The target is Stage 0 sporulation protein A homolog, from Bacillota.

Target sequence: MIKVALCDDIIDYNKKMESYIEKYGNENHVEVKTTSYGSGSQLLLNFQKRKFDVIFLDVSMPEMDGFETAEEIRKSDTDVSIVFCTSYYTITNAGKGFEVAAEDFLSKPLLYRKVENILNKIYKKKLLNAEEKLFLKCHDGLITLQLSDIIYIQTENKLLILHTIHGDVQSSQRMSELEKRLSKKQFFRCHNSYMVNFDYVEGVKKDSVLIKDKVQKLKTIPISKYKKEEFMRALARYVGKWEN

Starting binder sequence: SRTRRELLEMIRRVLRSGDLDEREFWRLVSMAVEIYLDGDELDEEEEELMEEFLTLALRRRRR

Modelled complex:
């Protein structure tokens, strides 16, 4: 399923885009879910990371333009694809698009072929990311977590607590079993009681790592002395991969 | 090795005096990563240097 946000203060543009996305889903046998917003403020209300896979965002909106809206989005979600829709592509707008890491610009009037190309790219990326899920045995059965939503994992009272951006999840699985299942490119067991996701690491010190939790508060997680050399090696690989 | 010592000295200058341009900074990060992948031993001062440098790289990656 592709989750799409449409944000334009002109209802007819939202409706036209809705029809294009429905056509894409039907022709490509892809489940799509579309949510339309009349303003940047409406889109930002209760916004959180991973709410959408792609946002089609009008540039010229009253009160809060598309670039201002995208700046606010990027404070909490650096991964969502943002596509600006504009009647006027300028060098100034191109520069602002790069500042918010925009995926692309679409010229109005909107052409189905260009929307299709963007959706194909997003769908392909989403299929690759779907292999990055964790199936977890919990009290009430199996649940599925996105690996990118997991901030860190803690053992407390012989239970795992997975701290996620959507809340805490408890599991009776063992830390050692989870460690074997999780990619060492992303997760590292830095302590007998803690495993961290490098995606949320804000810094490293001699005997600890700094993590930003779901309320944007810094938390200090210990690094075992015997794990420090391996932790630094794994961190270096993580940082080096981002350059590529 | 001599190349390693030159790299560590460049890292010290970046941490002390300011930034390289973006392309040169990430090239320096790539060279620092090779120290860890090669399994080279670092003394305590070098470890602290690398901790500071990798923290800086993490923060720049996050904007």
């Amino acid at each position: 399923m592709i989750k799409v946000a449409l944000c334009d203060d002109i209802i007819d543009y939202n409706k036209k885009m809705e029809s294009y996305i429905e056509k894409y889903g039907n022709e490509n046998h892809v489940e799509v879910k579309t949510t339309s917003y009349g303003s940047g403020s409406q889109l930002l209300l209760n916004f959180q990371k991973r709410k959408f896979d792609v946002i089609f965002l009008d540039v010229s909106m009253p009160e809060m333009d598309g670039f201002e809206t995208a700046e606010e989005i990027r404070k909490s979600d650096t991964d969502v694809s943002i596509v600006f829709c504009t009647s006027y592509y300028t060098i100034t707008n191109a520069g602002k698009g790069f500042e918010v890491a925009a995926e692309d610009f679409l010229s109005k009037p909107l052409l189905y072929r260009k929307v299709e190309n963007i959706l194909n790219k997003i769908y392909k990326k989403k299929l690759l990311n779907a292999e990055e899920k964790l199936f977890l045995k919990c009290h009430d059965g199996l649940i599925t977590l996105q690996l990118s939503d997991i901030i860190y994992i803690q053992t407390e009272n012989k239970l795992l607590i997975l701290h996620t951006i959507h809340g805490d999840v408890q599991s009776s699985q063992r830390m050692s079993e989870l460690e074997k299942r999780l990619s060492k490119k992303q997760f590292f067991r830095c302590h007998n009681s803690y495993m961290v996701n490098f995606d949320y690491v804000e810094g490293v010190k001699k005997d600890s790592v700094l993590i930003k939790d779901k309320v944007q508060k810094l938390k200090t997680i210990p690094i075992s002395k015997y794990k420090k050399e391996e932790f630094m090696r794994a961190l270096a690989r993580y940082v080096g991969k981002w350059e590529n | 090795s001599r190349t390693r010592r030159e790299l560590l000295e460049m890292i010290r200058r970046v941490l002390r005096s300011g930034d390289l341009d973006e392309r040169e900074f990430w090239r320096l990060v790539s060279m620092a990563v090779e120290i860890y992948l090669d399994g080279d031993e670092l003394d305590e001062e070098e470890e602290e240097l690398m901790e500071e440098f990798l923290t800086l790289a993490l923060r720049r990656r996050r904007r």

All structures and outcomes here are computed predictions, with no binding measurements behind them.

Trial 1. What does Tyr36→Thr/Glu51→Lys, in helices 2 and 3, do to the starting binder, which is the first parent?

Prediction: The pair is predicted to be damaging and is dropped. Binder Tyr36 lies against target Met232, Arg233 and Ala236, whereas the smaller threonine misses Arg233. Binder Glu51 forms a salt bridge with target Lys228, which lysine cannot make, and binder Thr55 also loses its hydrogen bond to the backbone of target Val204. A positive charge probably suits this lysine-rich patch poorly, though either mutation could be responsible.

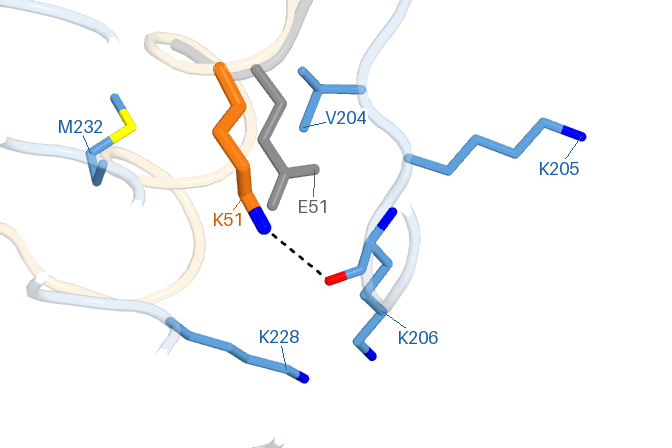
Binder Glu51→Lys near target Val204, Lys228 and Met232, with the old side chain gray, the new one orange and target residues blue. The close-ups each come from a single predicted structure, whose polar contacts are dashed; the discussion ignores those that don't recur across predictions.

Trial 2. How does the parent respond to Glu51→Ile/Arg61→Trp, both in helix 3?

Prediction: This combination is predicted to be severely damaging, so the parent stays. In the parent, Glu51 pairs with target Lys228, while Arg61 rests on target Trp242 and hydrogen-bonds to its backbone. The mutant cannot be placed reliably on the target, so there are no new contacts to explain the loss.

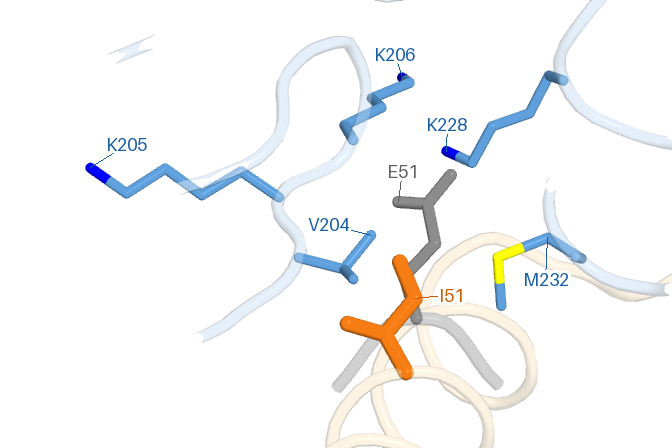
Binder Glu51→Ile, shown with target Val204, Lys228 and Met232.

Trial 3. What follows from Met50→Val in helix 3?

Prediction: Valine is predicted to be damaging and is not kept. Binder Met50 only grazes target Met232, and valine makes no lasting contact. Nearby, binder Glu51 loses its salt bridge to target Lys228, and binder Leu54 and Thr55 lose their links to target Leu235 and Val204, respectively. A short, β-branched residue may alter how this helix sits.

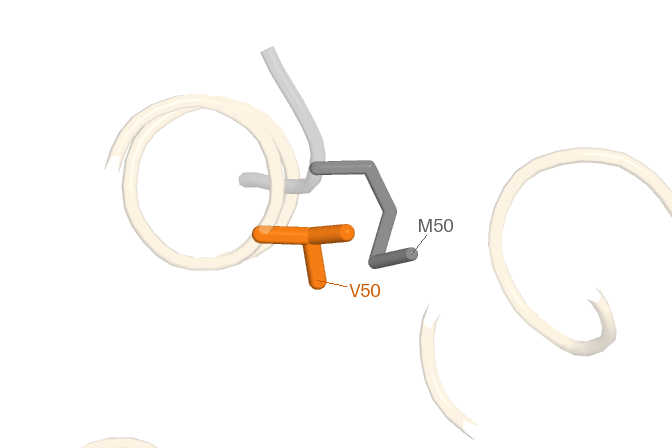
Binder Met50→Val, with no target residue near enough to draw.

Trial 4. What is the effect of Glu51→Met/Leu54→Phe in helix 3?

Prediction: The pair is predicted to be tolerated, with no clear change, and the parent is retained. Binder Met51 gives up the salt bridge but lies along target Val204, Lys205, Lys206 and Met232. Binder Phe54 keeps leucine's contact with target Ala236 and trades Leu235 for Met232. New nonpolar packing may offset the lost charge pair.

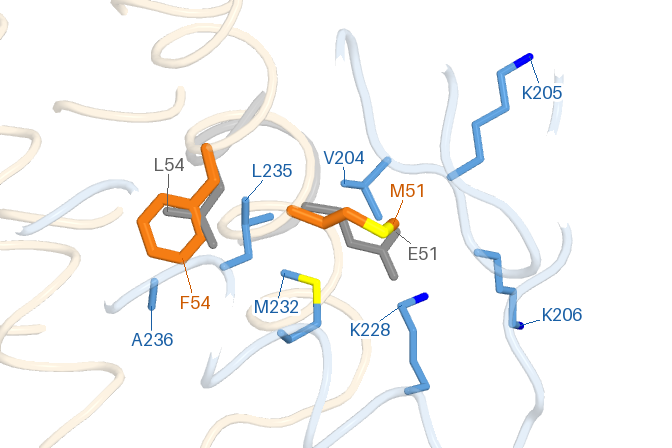
Binder Glu51→Met/Leu54→Phe among target Val204, Lys206, Lys228, Met232, Leu235 and Ala236.

Trial 5. How does Trp26→Asn/Glu51→Asp, in helices 2 and 3, compare with the parent?

Prediction: These mutations are predicted to be damaging, and neither carries forward. Binder Asp51 still pairs with target Lys228 but lacks glutamate's packing against Val204, Lys205 and Met232. Binder Asn26 meets target Glu243, which tryptophan only brushes, while binder Arg62 loses its salt bridge to target Glu202. Glutamate's length may matter along with its charge, but the mutations are not separated.

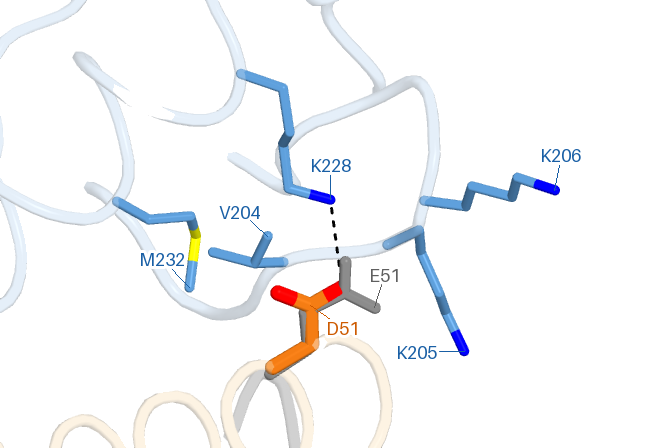
Binder Glu51→Asp beside target Val204, Lys205, Lys228 and Met232.

Trial 6. What happens with Ser30→Tyr/Glu44→Gln, in helices 2 and 3?

Prediction: The result is predicted to be damaging, leaving the parent in place. Binder Ser30 scarcely reaches target Glu243, whereas tyrosine sits against Ala236. Neutral Gln44 loses the binder's salt bridge to target Lys206. The binder shifts, and its Tyr36 and Leu37 lose packing on target Arg233, Ala236 and Arg237. Added bulk, lost charge or both could be the cause.

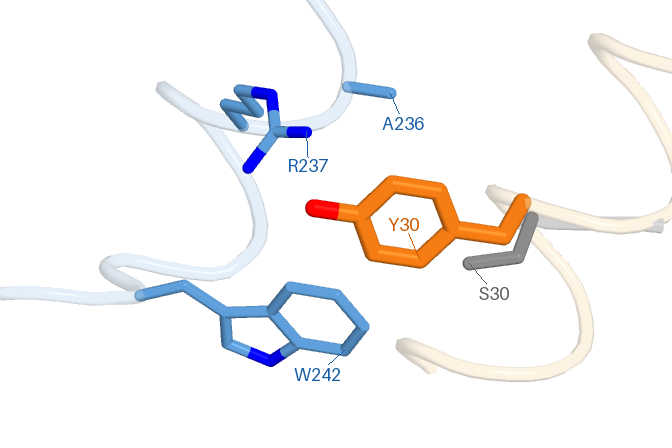
Binder Ser30→Tyr near target Ala236, Arg237 and Trp242, with the old binder overlaid on the new pose.

Trial 7. What does Met50→Phe do in helix 3?

Prediction: Phenylalanine is predicted to be advantageous, and this design becomes the parent. Where methionine hardly meets the target, binder Phe50 packs against target Met232 and Ala236. Binder Leu37 also gains contact with target Ala236, and binder Arg62 with target Asp199. The ring plausibly fills a nonpolar space that methionine covers loosely and valine cannot reach.

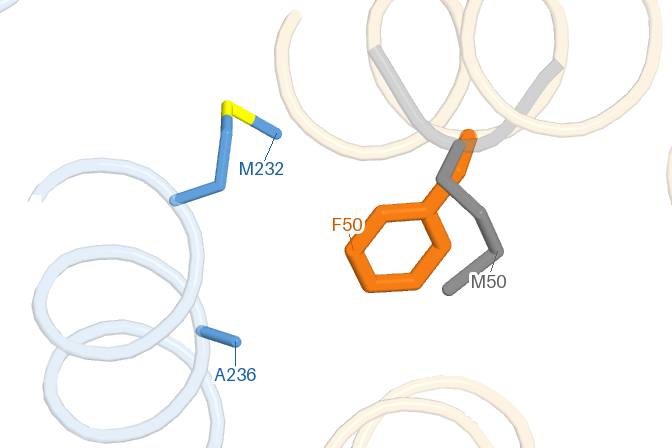
Binder Met50→Phe next to target Met232 and Ala236.

Trial 8. With Phe50 in the parent, how does Glu51→Ile fare alone?

Prediction: It is predicted to be damaging and is discarded. Binder Ile51 preserves the packing on target Val204 and Met232, but the salt bridge to Lys228 goes, as does the hydrogen bond from binder Thr55 to the target backbone. Isoleucine apparently adds nothing to repay those polar interactions.

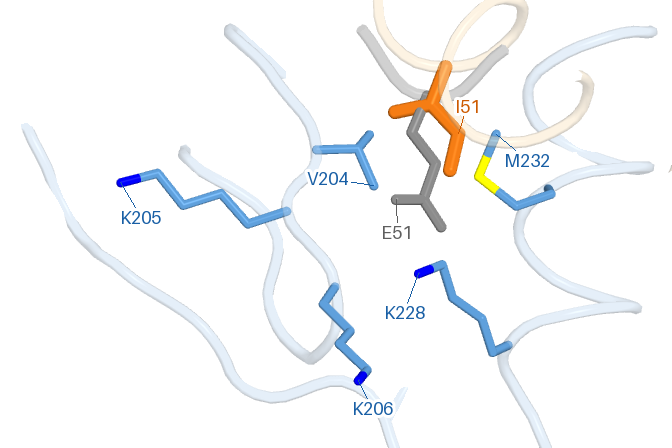
Binder Glu51→Ile amid target Val204, Lys205, Lys206, Lys228 and Met232.

Trial 9. What comes of Leu37→Glu in helix 2?

Prediction: The mutation is predicted to be damaging, and leucine stays. Binder Leu37 lies across target Arg233, Ala236 and Arg237, with a backbone hydrogen bond to Arg233. Glutamate exchanges all of this for a salt bridge to target Arg237. Arginine has a hydrocarbon stem as well as a charged tip, and covering the stems seems more valuable here.

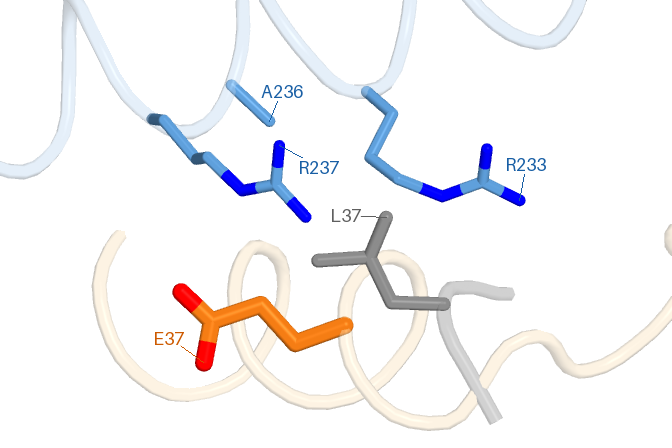
Binder Leu37→Glu facing target Arg233, Ala236 and Arg237.

Trial 10. How does Leu54→Phe/Arg61→Ile, in helix 3, affect the design?

Prediction: Together they are predicted to be advantageous, and both enter the parent. Binder Leu54 touches target Leu235 and Val239, and phenylalanine extends this to Met232 and Ala236. Binder Ile61 keeps arginine's contact with target Trp242 and adds Val239. Binder Ala57 and Leu58 gain packing on target Val239 and Val201, respectively. Broader hydrophobic coverage is the likely reason, although neither mutation can be credited alone.

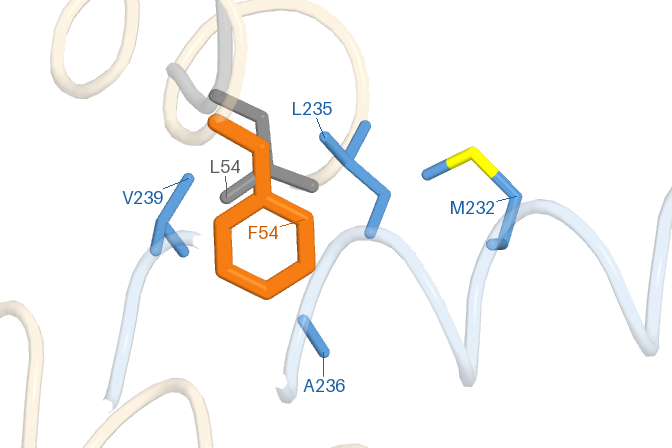
Binder Leu54→Phe with target Met232, Leu235, Ala236 and Val239.

Trial 11. What does Phe25→Leu/Glu47→Tyr, in helices 2 and 3, do to this parent?

Prediction: The pair is predicted to be strongly damaging and is set aside. Neither original residue has a stable target contact. Binder Leu25 now meets target Val239, while binder Tyr47 finds no steady partner. The binder moves, its Val33 leaving target Ala236 and its Tyr36 and Leu37 losing interactions with target Arg233. Phe25 may help hold the binder's helices in position.

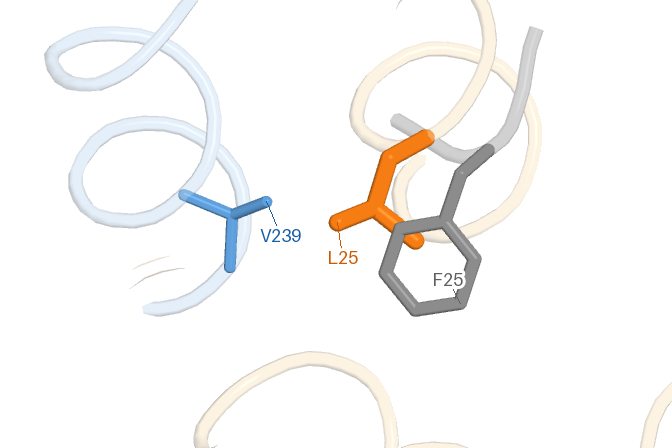
Binder Phe25→Leu near target Val239, with the old binder superimposed on the new pose.

Trial 12. What results from Asp21→Thr/Glu51→Ala, in a loop and helix 3?

Prediction: This change is predicted to be damaging, so the parent stands. Binder position 21 has no persistent target contact in either form. Binder Ala51 loses target Lys228 and Val204 and only skims Met232. Binder Phe54 and Ile61 also lose contact with target Met232 and Val239, respectively. The contacts point to the alanine without excluding a loop effect.

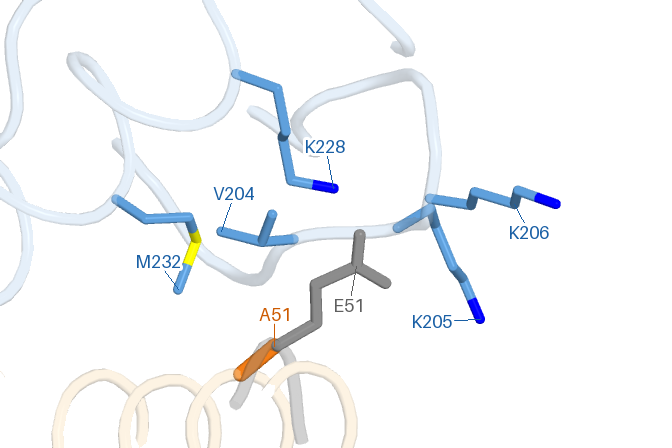
Binder Glu51→Ala near target Val204, Lys228 and Met232.

Trial 13. How does Glu47→Tyr fare by itself?

Prediction: Alone, it is predicted to be damaging and is not adopted. Binder Glu47 has no steady partner, and tyrosine only brushes target Lys228, Glu229 and Met232. Meanwhile binder Glu44 loses its salt bridge to target Lys206, and binder Phe54 loses target Met232 and Leu235. The ring seems to disturb its neighbours without settling. The larger loss in trial 11 suggests that Phe25→Leu adds harm there.

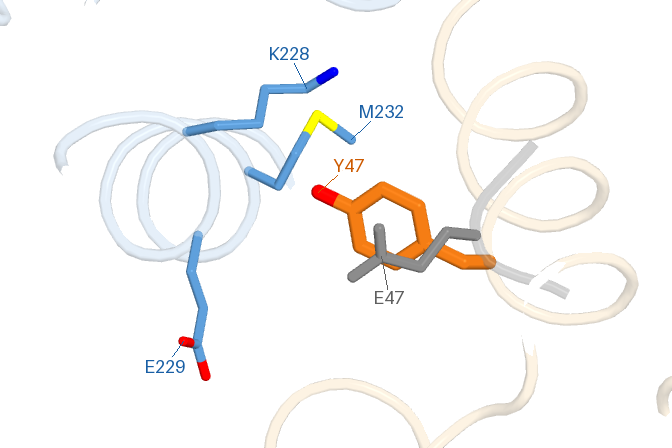
Binder Glu47→Tyr beside target Lys228, Glu229 and Met232.

Trial 14. And what does Glu51→Ala do by itself?

Prediction: Alanine is predicted to be damaging, and the parent is unchanged. Binder Glu51 packs against target Val204 and Met232 and pairs with Lys228, while a methyl group makes only glancing contact and no salt bridge. The loop mutation of trial 12 is therefore not needed for a loss.

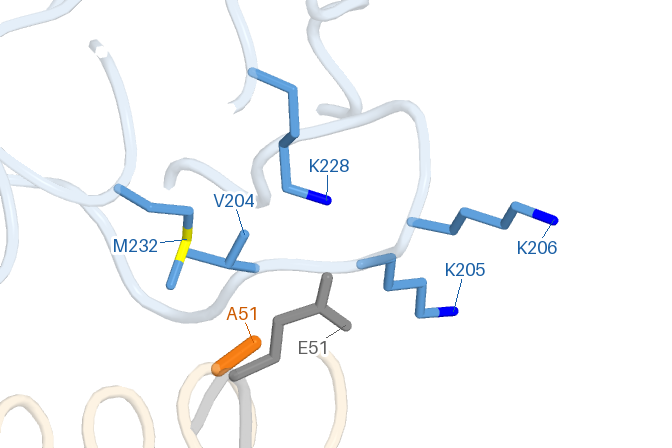
Binder Glu51→Ala with target Val204, Lys205, Lys206, Lys228 and Met232.

Trial 15. What is the outcome of Glu47→Tyr/Glu51→Ala, a turn apart in helix 3?

Prediction: The combination is predicted to be advantageous and becomes the parent, although each mutation alone is damaging. Unlike glutamate, binder Tyr47 packs against target Lys228 and Met232 and hydrogen-bonds to the Lys228 backbone. Binder Ala51 forgoes the salt bridge but touches target Val204. Binder Tyr36 gains a hydrogen bond to target Glu229, and the backbone of binder Gly39 gains one to target Arg233. Alanine probably clears room for the ring, which takes over from Glu51 in engaging target Lys228.

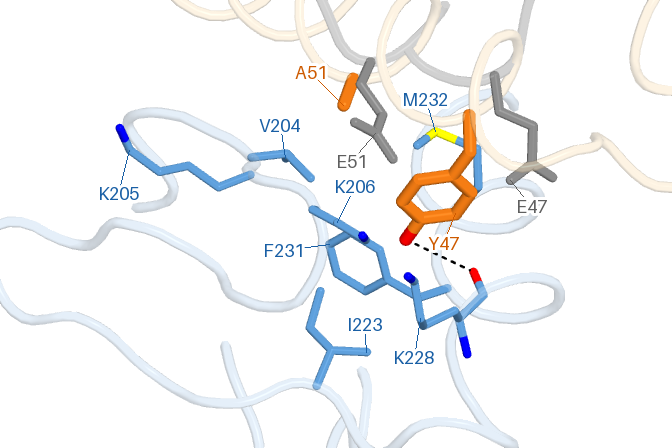
Binder Glu47→Tyr/Glu51→Ala among target Val204, Ile223, Lys228, Phe231 and Met232.

Trial 16. How does this parent respond to Phe50→Met/Ala51→Met in helix 3?

Prediction: The two methionines are predicted to be highly damaging and are rejected. Binder Met50 still meets target Met232, and binder Met51 reaches beyond target Val204 to Lys205, Lys206 and Met232. However, binder Tyr36 and Leu42 lose their hydrogen bonds to target Glu229. Met51 is part of a tolerated pair in trial 4, but here it may crowd binder Tyr47. Undoing the gain of trial 7 may also contribute.

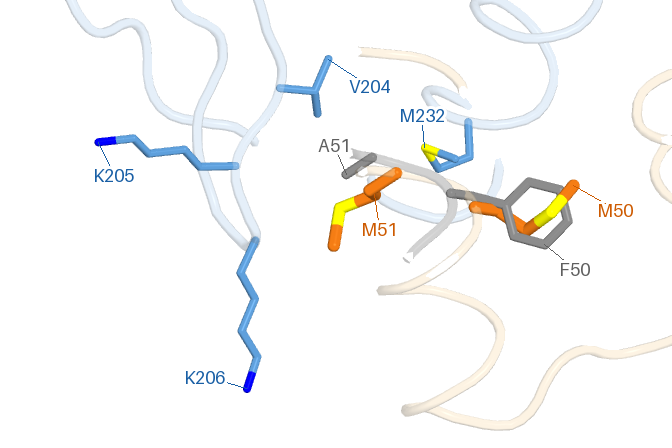
Binder Phe50→Met/Ala51→Met alongside target Val204, Lys205, Lys206 and Met232.

Trial 17. What follows from Tyr36→Phe in helix 2?

Prediction: Removing the hydroxyl is predicted to be severely damaging, so tyrosine stays. Binder Phe36 still rests on target Met232 and Arg233, with a backbone hydrogen bond to the latter, but loses the Glu229 hydrogen bond and the Ala236 contact. Binder Val33, Gly39 and Arg62 also lose interactions. The hydroxyl appears to anchor the ring and help align the surrounding interface.

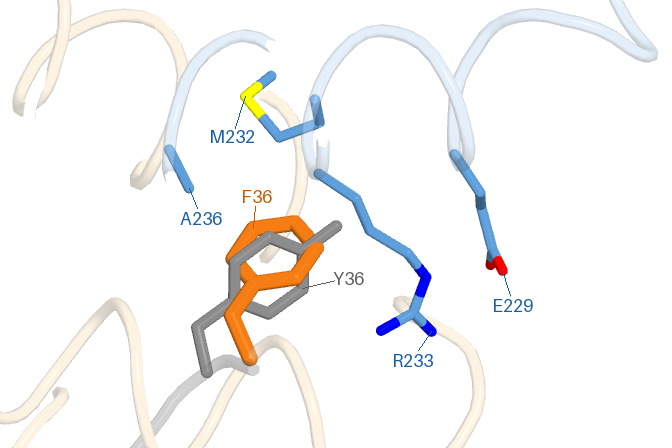
Binder Tyr36→Phe facing target Glu229, Met232, Arg233 and Ala236.

The best design overall comes from trial 15. It carries Glu47→Tyr/Met50→Phe/Glu51→Ala/Leu54→Phe/Arg61→Ile, a set predicted to be highly advantageous relative to the start.

Final binder sequence: SRTRRELLEMIRRVLRSGDLDEREFWRLVSMAVEIYLDGDELDEEEYELFAEFFTLALRRIRR

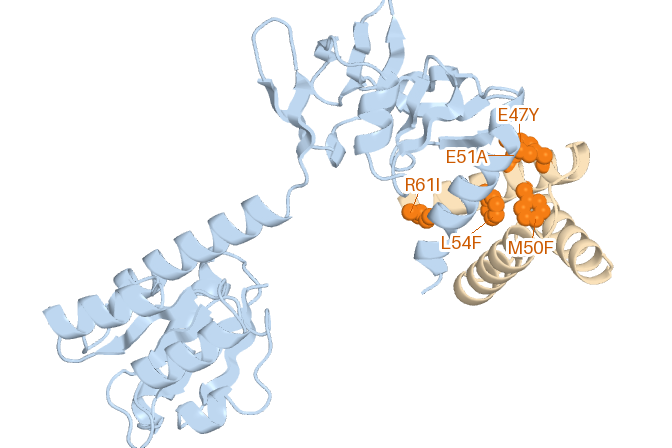
The whole final complex, with the target pale blue, the binder pale orange and side chains that differ from the start as orange spheres.

Against this target, the predictions favor broad hydrophobic coverage of the helical face formed by its Met232, Leu235, Ala236, Val239 and Trp242. The binder supplies this through aromatic Phe50 and Phe54 and aliphatic Val33, Leu37, Leu58 and Ile61, with the gain from Phe54 and Ile61 seen only as a pair.

Around that face, they favor side chains that both pack and hydrogen-bond: binder Tyr36 to target Glu229, and binder Tyr47 to the backbone of target Lys228. Binder positions 47 and 51 are best chosen together. Tyrosine at 47 helps only with the small alanine at 51, and without that tyrosine no design replacing Glu51 improves on its parent. The best design also keeps the salt bridge from binder Glu44 to target Lys206, and hydrogen bonds to the target backbone from binder Thr55, Arg59 and Arg62, though none of these positions is tested alone.

The predictions argue against removing the binder's Tyr36 hydroxyl, placing valine at 50, or trading Leu37's packing for a salt bridge. Less certainly, because the evidence comes from paired mutations, they also disfavor a long side chain at 51 beside Tyr47, and the Phe25→Leu and Ser30→Tyr mutations that accompany a shift in the binder's position.